# Nanobody mutations at the interface with a cubilin CUB domain

The target is a CUB domain of the cubilin homolog from Drosophila melanogaster.

Target sequence: CGGKLTARNGVIESPNYPLNYPAHSRCEWQVEVSQHHQIVFEMADLNLESGYDCNWDYLEAYDLTEDDTEGERLFKVCGDETEDDKLLSSSSNMAVVRFISDDSVSKKGFRLHFHES

Starting nanobody, numbered sequentially rather than by an antibody scheme: EVQLVESGGGLVQAGGSLRLSCAASGFTVSDYIMTWYRQAPGKEREWVAAIFVFGRANYADSVKGRFTISRDNSKNTVYLQMNSLKPEDTAVYYCNVGLARGGGVSEEYWGQGTQVTVSS

The two are predicted to dock like this:
């Protein structure tokens, strides 16, 4: 799971979505949109195991620079709550998205949309 | 089979209005972010507007306040209402979607485009 996604408009899903995600997932997507644009994310579906500070199963994203240095955290989420009045944007045309699951309860997972802005 | 078919382009005087349609088949428009792009002769393809899964819209600064993106889920169609058109809006307009293809793969689809020409 994971890899480099070069697209203007796309979707990232947990492994097996909409079936339950595997335990011990370590997925990383590098997202790149057109130069001089930013990436805007929309969480269309979220159903991850809840935990204190999202320490068990979580989806997170960071700004990414051209030298693959990670910058600001854009979000870190778990559980099943989405914030449809808050759009999350990168500062540049690159971001990294990570999905981590532990060795216990698995759920439906997530569906994360992105487009360049 | 996924298809996007744009229509509604044409020749219009500056200050006029046009409404573009993007009829989709092979997927449900309300399940994905749908976007409009445009490409003027000799220029790179430029993002214009997006409508999010939950219905919120986002616009390029150059069109904000003049263009409105919307969708009709019963017709599986996305629209771009273009008001107060300027000669610099002259371009081929494309709709675009990125679909999930299983296995964590996403694939982009584009329509054939519809020409908009704004005369001064």
């Amino acid at each position: 799971c994971g890899g480099k996604l070069t697209a203007r408009n796309g979707v990232i899903e947990s492994p097996n979505y909409p079936l339950n995600y595997p335990a011990h997932s370590r997925c990383e997507w590098q997202v790149e949109v057109s130069q001089h644009h930013q990436i805007v994310f929309e969480m269309a579906d979220l159903n991850l195991e809840s935990g204190y500070d999202c320490n068990w199963d979580y989806l997170e994203a960071y700004d990414l620079t051209e030298d693959d240095t990670e910058g600001e955290r854009l979000f870190k989420v778990c559980g099943d709550e989405t914030e449809d009045d808050k759009l999350l944007s990168s500062s540049s045309n690159m971001a990294v998205v990570r999905f981590i699951s532990d060795d216990s309860v698995s759920k439906k997972g997530f569906r994360l949309h992105f487009h360049e802005s | 089979e996924v298809q996007l078919v744009e229509s509604g382009g044409g020749l219009v005087q500056a200050g006029g209005s046009l409404r573009l349609s993007c009829a989709a088949s092979g997927f449900t428009v309300s399940d994905y972010i749908m976007t409009w792009y445009r490409q003027a002769p000799g220029k790179e393809r430029e993002w214009v507007a997006a409508i999010f899964v939950f219905g919120r819209a986002n616009y390029a600064d150059s069109v904000k306040g003049r263009f409105t993106i919307s969708r009709d889920n019963s017709k599986n169609t996305v629209y771009l209402q273009m008001n107060s058109l300027k000669p610099e809006d002259t371009a081929v307009y494309y709709c675009n979607v990125g679909l999930a293809r299983g296995g964590g793969v996403s694939e982009e689809y584009w329509g054939q485009g519809t020409q908009v020409t704004v005369s001064s």

All structures and outcomes here are computed, and none comes from a measurement.

## CDR3 and CDR1 near the target's Asn9 and Val11

In round 1, Val97Arg in CDR3 is evaluated for its effect on binding, and the prediction is strongly unfavorable. Valine only grazes the target's Asn9, and with arginine no reliable complex is modelled. A long, charged side chain may be hard to accommodate here.

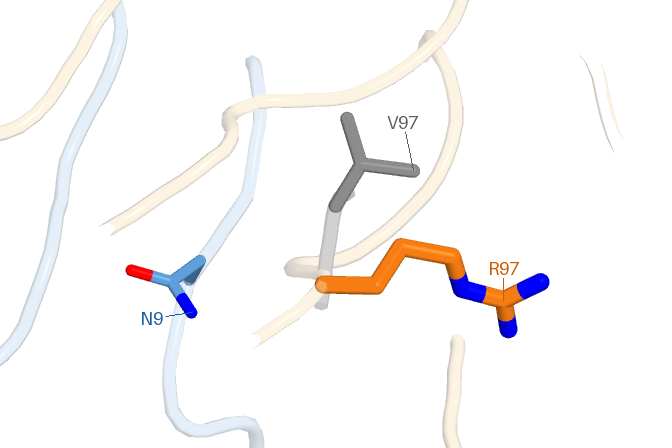
Val97Arg beside the target's Asn9, with the old side chain in gray, the new one in orange and target residues in blue. In every panel, a dashed line is a polar contact in that particular model; the description keeps to bonds found in a majority of the models.

Round 2 combines Tyr32Trp in CDR1 with Ser106Asp in CDR3, giving a large predicted loss in affinity. Tyr32 lies against the target's Val11, Arg111 and His113 and hydrogen-bonds to Arg111, while Ser106 bonds to the Val11 backbone. The variant has no dependable pose, and either the larger ring or the new charge could be responsible.

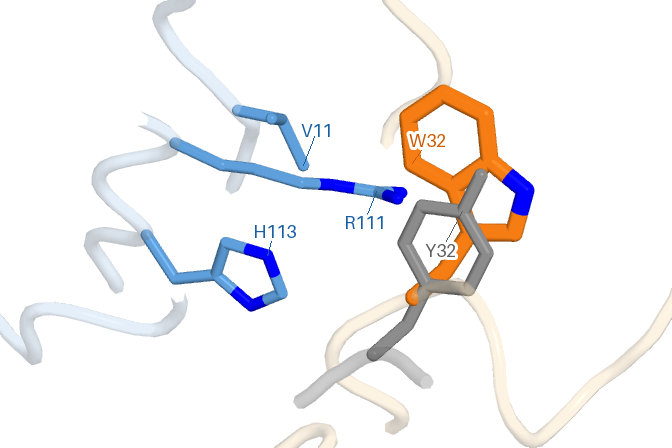
Tyr32Trp with the target's Val11, Arg111 and His113.

In the round 3 variant, Ile33Leu in CDR1 with Ser106Tyr, predicted binding is much weaker than in the running best. Ile33 rests on the target's His113, Phe114 and His115 and makes a backbone hydrogen bond to Asn9. Leucine shifts the branch point and tyrosine adds bulk, but the model finds no settled arrangement that would tell their effects apart.

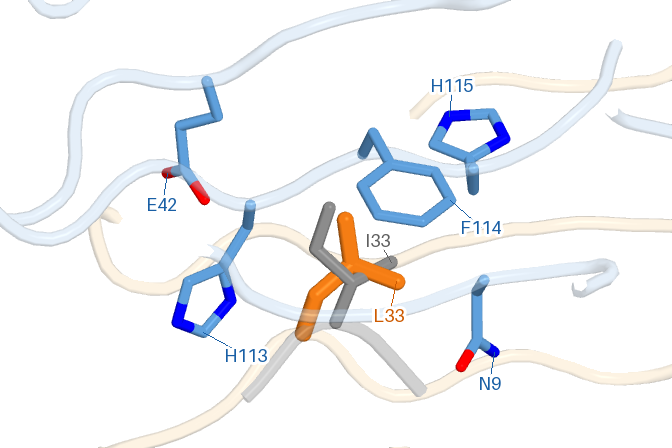
Ile33Leu with the target's Asn9, Glu42, His113, Phe114 and His115.

## CDR2 and the surface around the target's His115

Round 4 evaluates Ala50Thr in CDR2, and the prediction is unfavorable. Threonine touches the target's His115, as alanine does. Elsewhere, binder Ile33 gains contact with Asn9 but leaves Phe114, Tyr32 stops packing against Arg111, and Tyr37 against Glu116. The larger, branched residue may nudge the two surfaces out of fit.

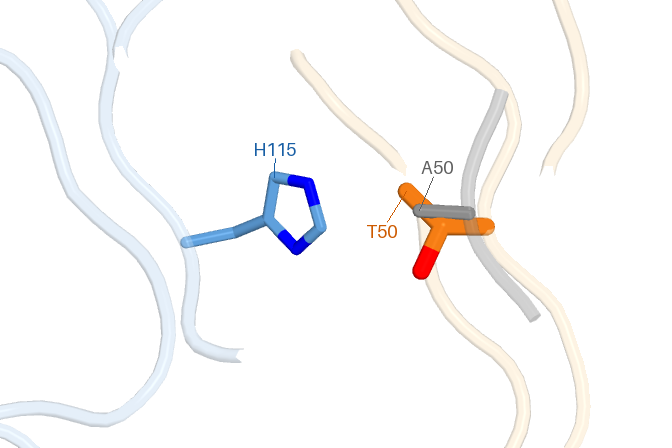
Ala50Thr against the target's His115.

Round 5 pairs Tyr32Glu with Phe54Asp in CDR2, for a large computed loss in affinity. Besides the Tyr32 ring, this removes one that lies on the target's Glu42, Ala44 and Asp84, and no reliable pose remains. Aspartate could be repelled by those acidic residues, although neither mutation is tested alone.

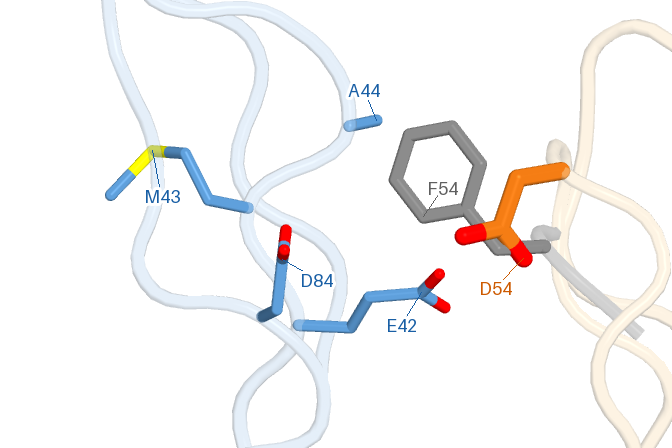
Phe54Asp with the target's Glu42, Met43, Ala44 and Asp84.

With Asn58Leu in CDR2, in round 6, predicted binding is much stronger than in the running best. Asparagine's hydrogen bond to the target's Ser117 gives way to leucine packing against Val40 and Leu87. Covering this hydrophobic patch is probably worth more than the polar contact. Binder Thr35 also gains packing and a hydrogen bond with His115, and the Asp31 backbone bonds to Arg111, while Ile33 and Tyr37 lose packing on Phe114 and Glu116, respectively. This variant becomes the running best.

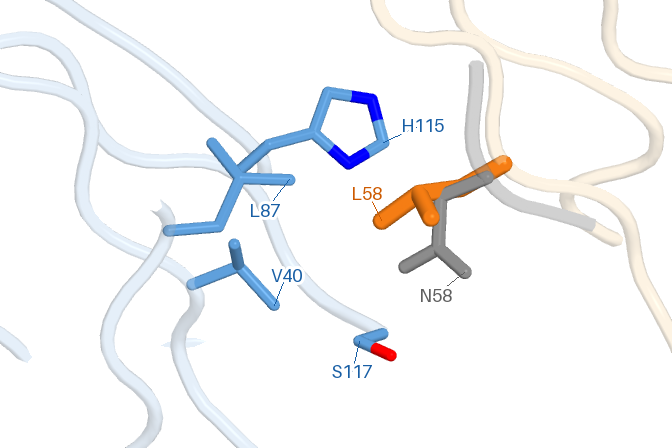
Asn58Leu with the target's Val40, Leu87, His115 and Ser117.

## Central and peripheral loop positions

Round 7 evaluates Val105Leu in CDR3, and the prediction is neutral. Valine has no steady contact, and leucine only brushes the target's Leu5, so the position appears peripheral. The bond from binder Asp31 to Arg111 disappears at no evident cost. The running best is unchanged.

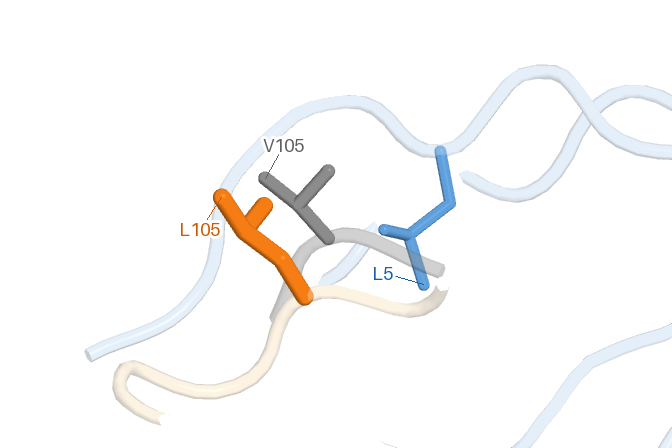
Val105Leu near the target's Leu5.

In round 8, Ile33Pro brings a large predicted loss in affinity. Isoleucine now contacts the target's His113 and His115, whereas proline reaches only His113. Binder Asp31 and Tyr32 lose their hydrogen bonds to Arg111, and Val53 leaves His113. Proline restricts the backbone and lacks an amide hydrogen, so it may distort this stretch of CDR1.

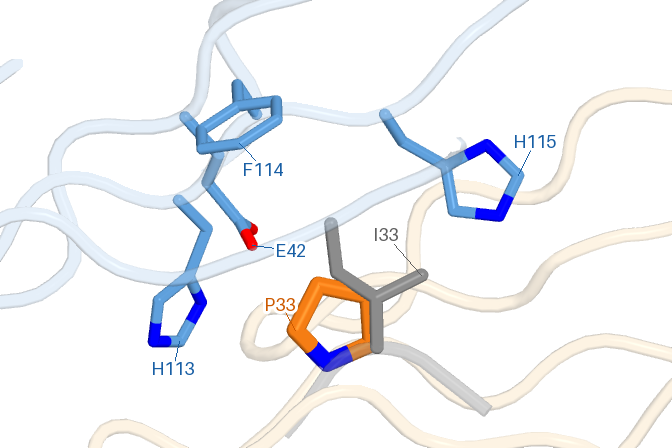
Ile33Pro with the target's Glu42, His113, Phe114 and His115.

In the round 9 variant, Phe52His in CDR2 with Val105Leu, predicted binding is stronger than in the running best. Phenylalanine touches the target's Val40, Glu42, Leu87 and His115. Histidine keeps the Glu42 contact and hydrogen-bonds to His115, so a polar ring seems to suit these neighbors. Binder Arg56 gains a bond to the Asp84 backbone and Tyr37 packs against Glu116 again, while the Asp31–Arg111 and Thr35–His115 bonds and the packing of Phe54 on Glu42 are lost. Leu105 makes no steady contact and is neutral alone, which points to His52 as the source of the gain. Both mutations are carried forward.

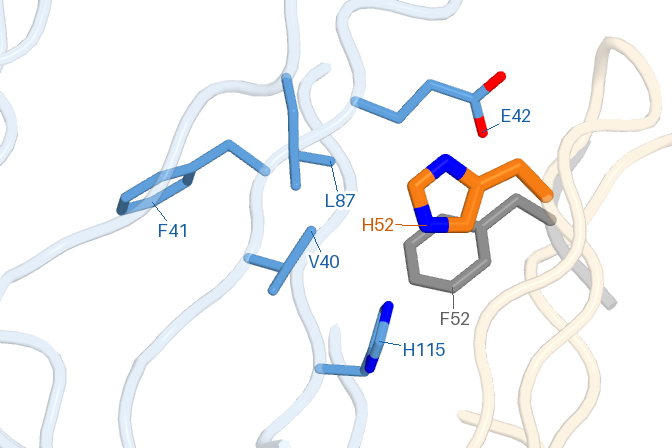
Phe52His with the target's Val40, Phe41, Glu42, Leu87 and His115.

## CDR3 along the target's Ala7 to Val11

Round 10 evaluates Gly98Asn, and the prediction is strongly unfavorable. Glycine lightly touches the target's Asn9, Gly10 and Val11. Asparagine packs against Asn9 and Gly10 and hydrogen-bonds to Asn9, and binder His52 gains packing on His115. However, Ile33 loses its bond to Asn9, Ser106 its bond to Val11, and Leu58 its contact with Val40. The added side chain may wedge the surfaces apart despite its own new bonds.

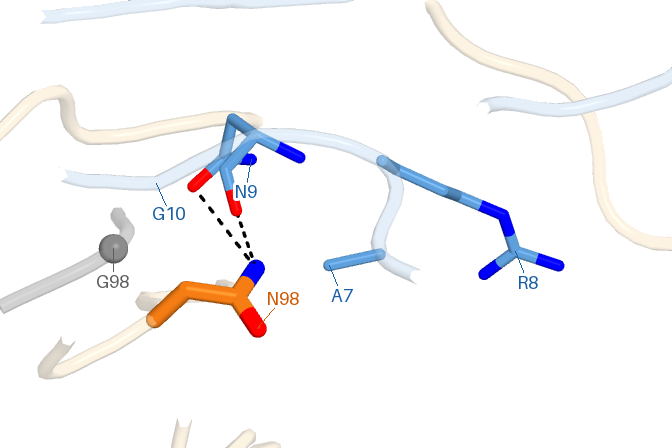
Gly98Asn with the target's Ala7, Arg8, Asn9 and Gly10.

Glu108Trp, in round 11, gives a large computed loss in affinity. Glutamate lies against the target's Ala7 and Arg8 and hydrogen-bonds to the backbone of Arg8 and Asn9. The tryptophan variant cannot be placed with confidence, plausibly because a bulky ring cannot replace a carboxylate as an acceptor for backbone amides.

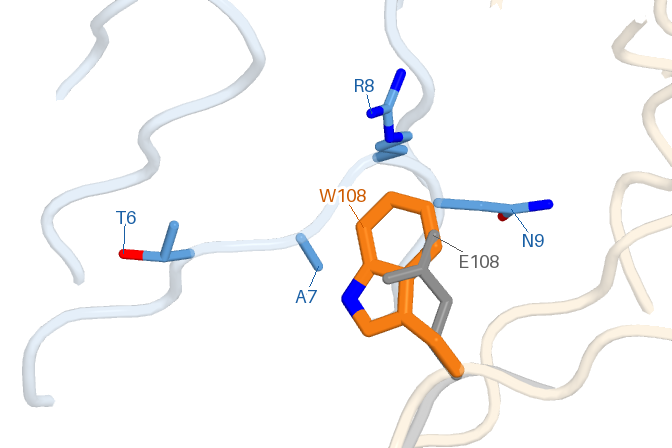
Glu108Trp, laid onto the earlier design's pose, with the target's Thr6, Ala7, Arg8 and Asn9.

With Asn96Gln and Leu99Arg, in round 12, predicted binding is much weaker than in the running best. Asn96 hydrogen-bonds to the target's Asn9, and Leu99 only skims Val11. No reliable complex results. Glutamine may overreach its partner or arginine may disturb the loop, and the pairing leaves this unresolved.

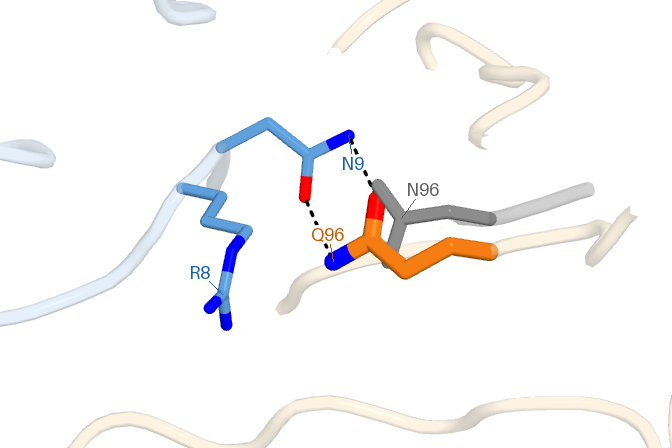
Asn96Gln with the target's Arg8 and Asn9.

Round 13 evaluates Ser106Gly, and the prediction is neutral. Serine touches the target's Val11 and bonds to its backbone, while glycine makes no lasting contact. That bond therefore seems dispensable, and its loss alone is unlikely to explain rounds 2 and 3. The running best keeps serine.

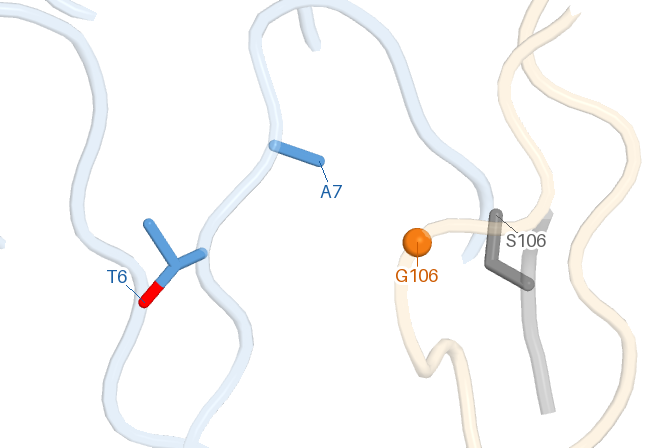
Ser106Gly with the target's Thr6 and Ala7, the old binder laid onto the new pose.

## CDR2 beside the target's Glu42 and acidic loop

In round 14, His52Asp with Arg56Tyr brings a large predicted loss in affinity. His52 sits between the target's Glu42 and His115, while Arg56 bonds to the backbone of Asp84 and Asp85 and rests on Leu87. The variant has no trustworthy pose. Adding an acid and removing a positive charge could each be costly beside this acidic surface.

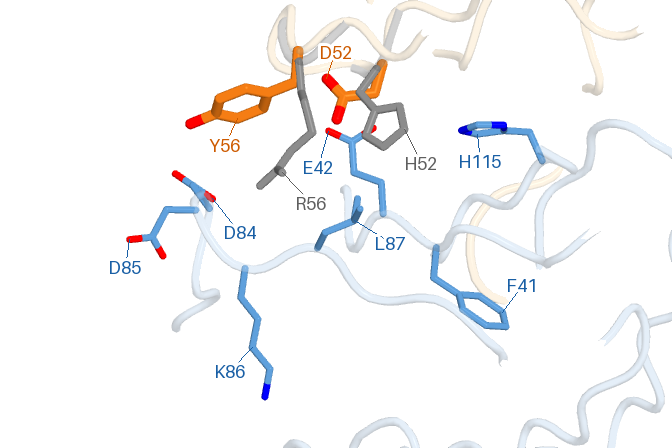
His52Asp and Arg56Tyr, laid onto the earlier design's pose, with the target's Glu42, Asp84, Asp85, Leu87 and His115.

In the round 15 variant, His52Leu with Ala57Thr, predicted binding is much weaker than in the running best. Leucine still touches the target's Glu42 but cannot hydrogen-bond to His115. Binder Ala50 also loses His115, while Phe54 regains Glu42. Position 57 has no steady contact before or after, so losing the histidine is the likelier cause, though an indirect effect of threonine remains possible.

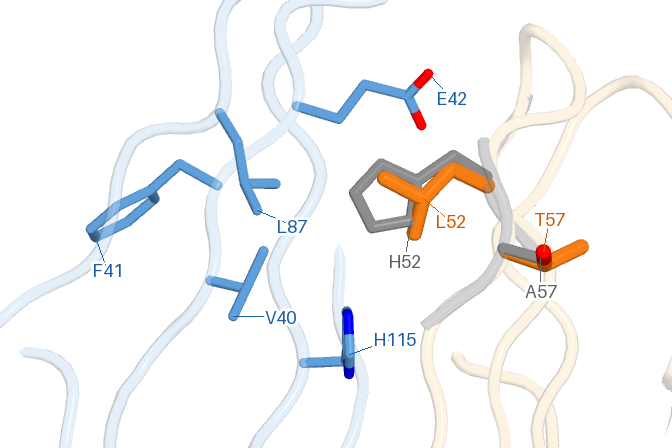
His52Leu and Ala57Thr with the target's Val40, Phe41, Glu42, Leu87 and His115.

## Side-chain size near the target's Asn9 and Val11

Round 16 evaluates Gly98Tyr, and the prediction is strongly unfavorable. Glycine lies close to the target's Asn9, Gly10 and Val11, and with tyrosine no convincing complex is modelled. Together with round 10, this suggests either little room for a side chain or a loop shape that requires glycine.

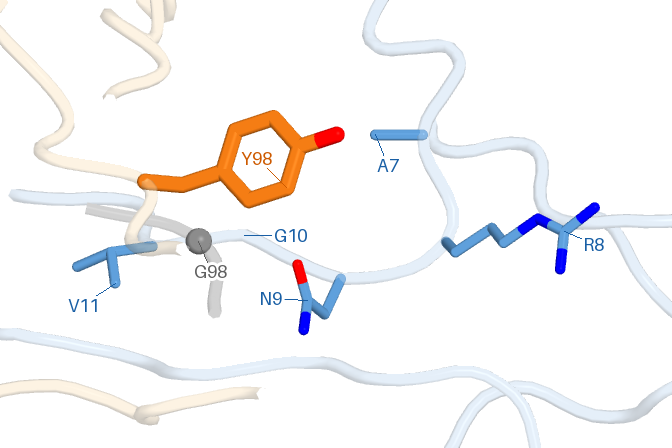
Gly98Tyr with the target's Ala7, Arg8, Asn9, Gly10 and Val11.

Tyr32Phe, in round 17, gives essentially no change in predicted affinity. Both rings lie against the target's Val11, Arg111 and His113, although binder Leu58 loses contact with Val40. Tyr32 no longer hydrogen-bonds to Arg111 in the running best, which may explain why its hydroxyl is expendable. The mutation is not retained.

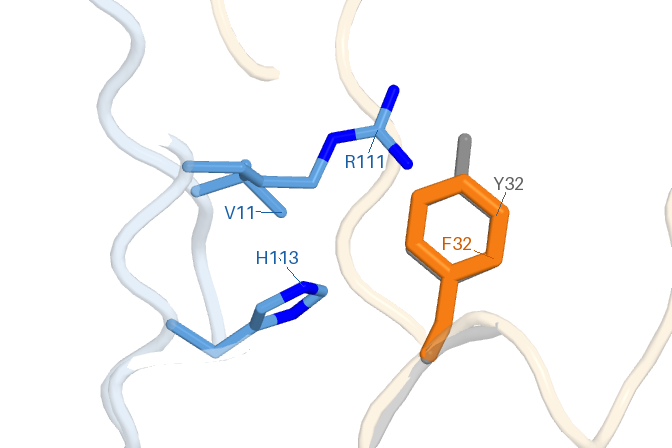
Tyr32Phe with the target's Val11, Arg111 and His113.

With Val97Ser, in round 18, predicted binding is about as strong as in the running best. Serine, like valine, only grazes the target's Asn9. Binder Ile33 gains contact with Phe114, and Leu58 leaves Val40. The position seems to accept a small residue, polar or not, in contrast to the arginine of round 1. The running best keeps valine.

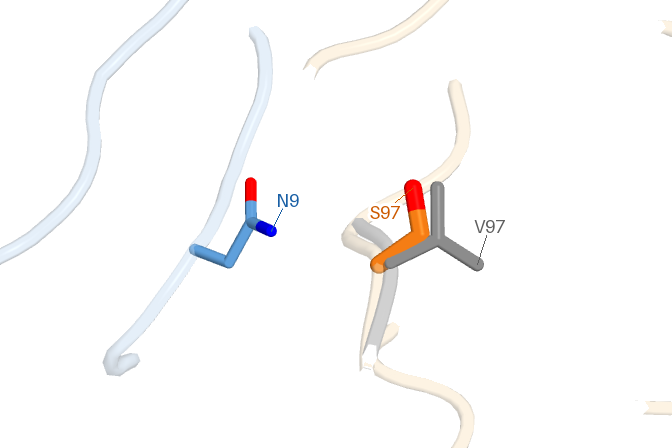
Val97Ser beside the target's Asn9.

## The complete interface

The best design overall is the round 9 variant, carrying Phe52His, Asn58Leu and Val105Leu. Its interface is modelled with confidence, and it is predicted to bind much more strongly than the starting nanobody.

Final sequence: EVQLVESGGGLVQAGGSLRLSCAASGFTVSDYIMTWYRQAPGKEREWVAAIHVFGRALYADSVKGRFTISRDNSKNTVYLQMNSLKPEDTAVYYCNVGLARGGGLSEEYWGQGTQVTVSS

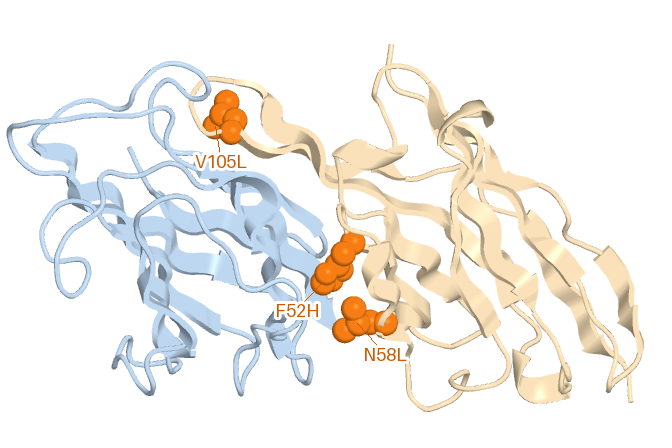
The whole final complex, with the target in pale blue, the binder in pale orange and side chains that differ from the start as orange spheres.

Against this target, the predictions favor a hydrophobic leucine at binder position 58, over the target's Val40 and Leu87, and a polar ring, histidine, at 52, between Glu42 and His115. They also favor keeping Ile33 against His113 and His115, a small alanine at 50, glycine at 98, and Glu108 as an acceptor for the backbone of Arg8 and Asn9. Tyrosine or phenylalanine serves at 32. Phe54, Arg56 and Asn96 appear worth keeping, though each is changed only alongside another mutation. Framework residues Tyr37, Trp47 and Trp110 contact the target's Arg8, Glu116 and Ser117 but are untested.

Serine at 97, leucine at 105 and glycine at 106 are tolerated without predicted gain. The predictions disfavor proline at 33, added bulk at 50, 97, 98 or 108 and, less certainly, acidic residues facing the target's Glu42 and Asp84. New hydrogen bonds are not expected to help when the side chain that makes them disrupts the surrounding fit.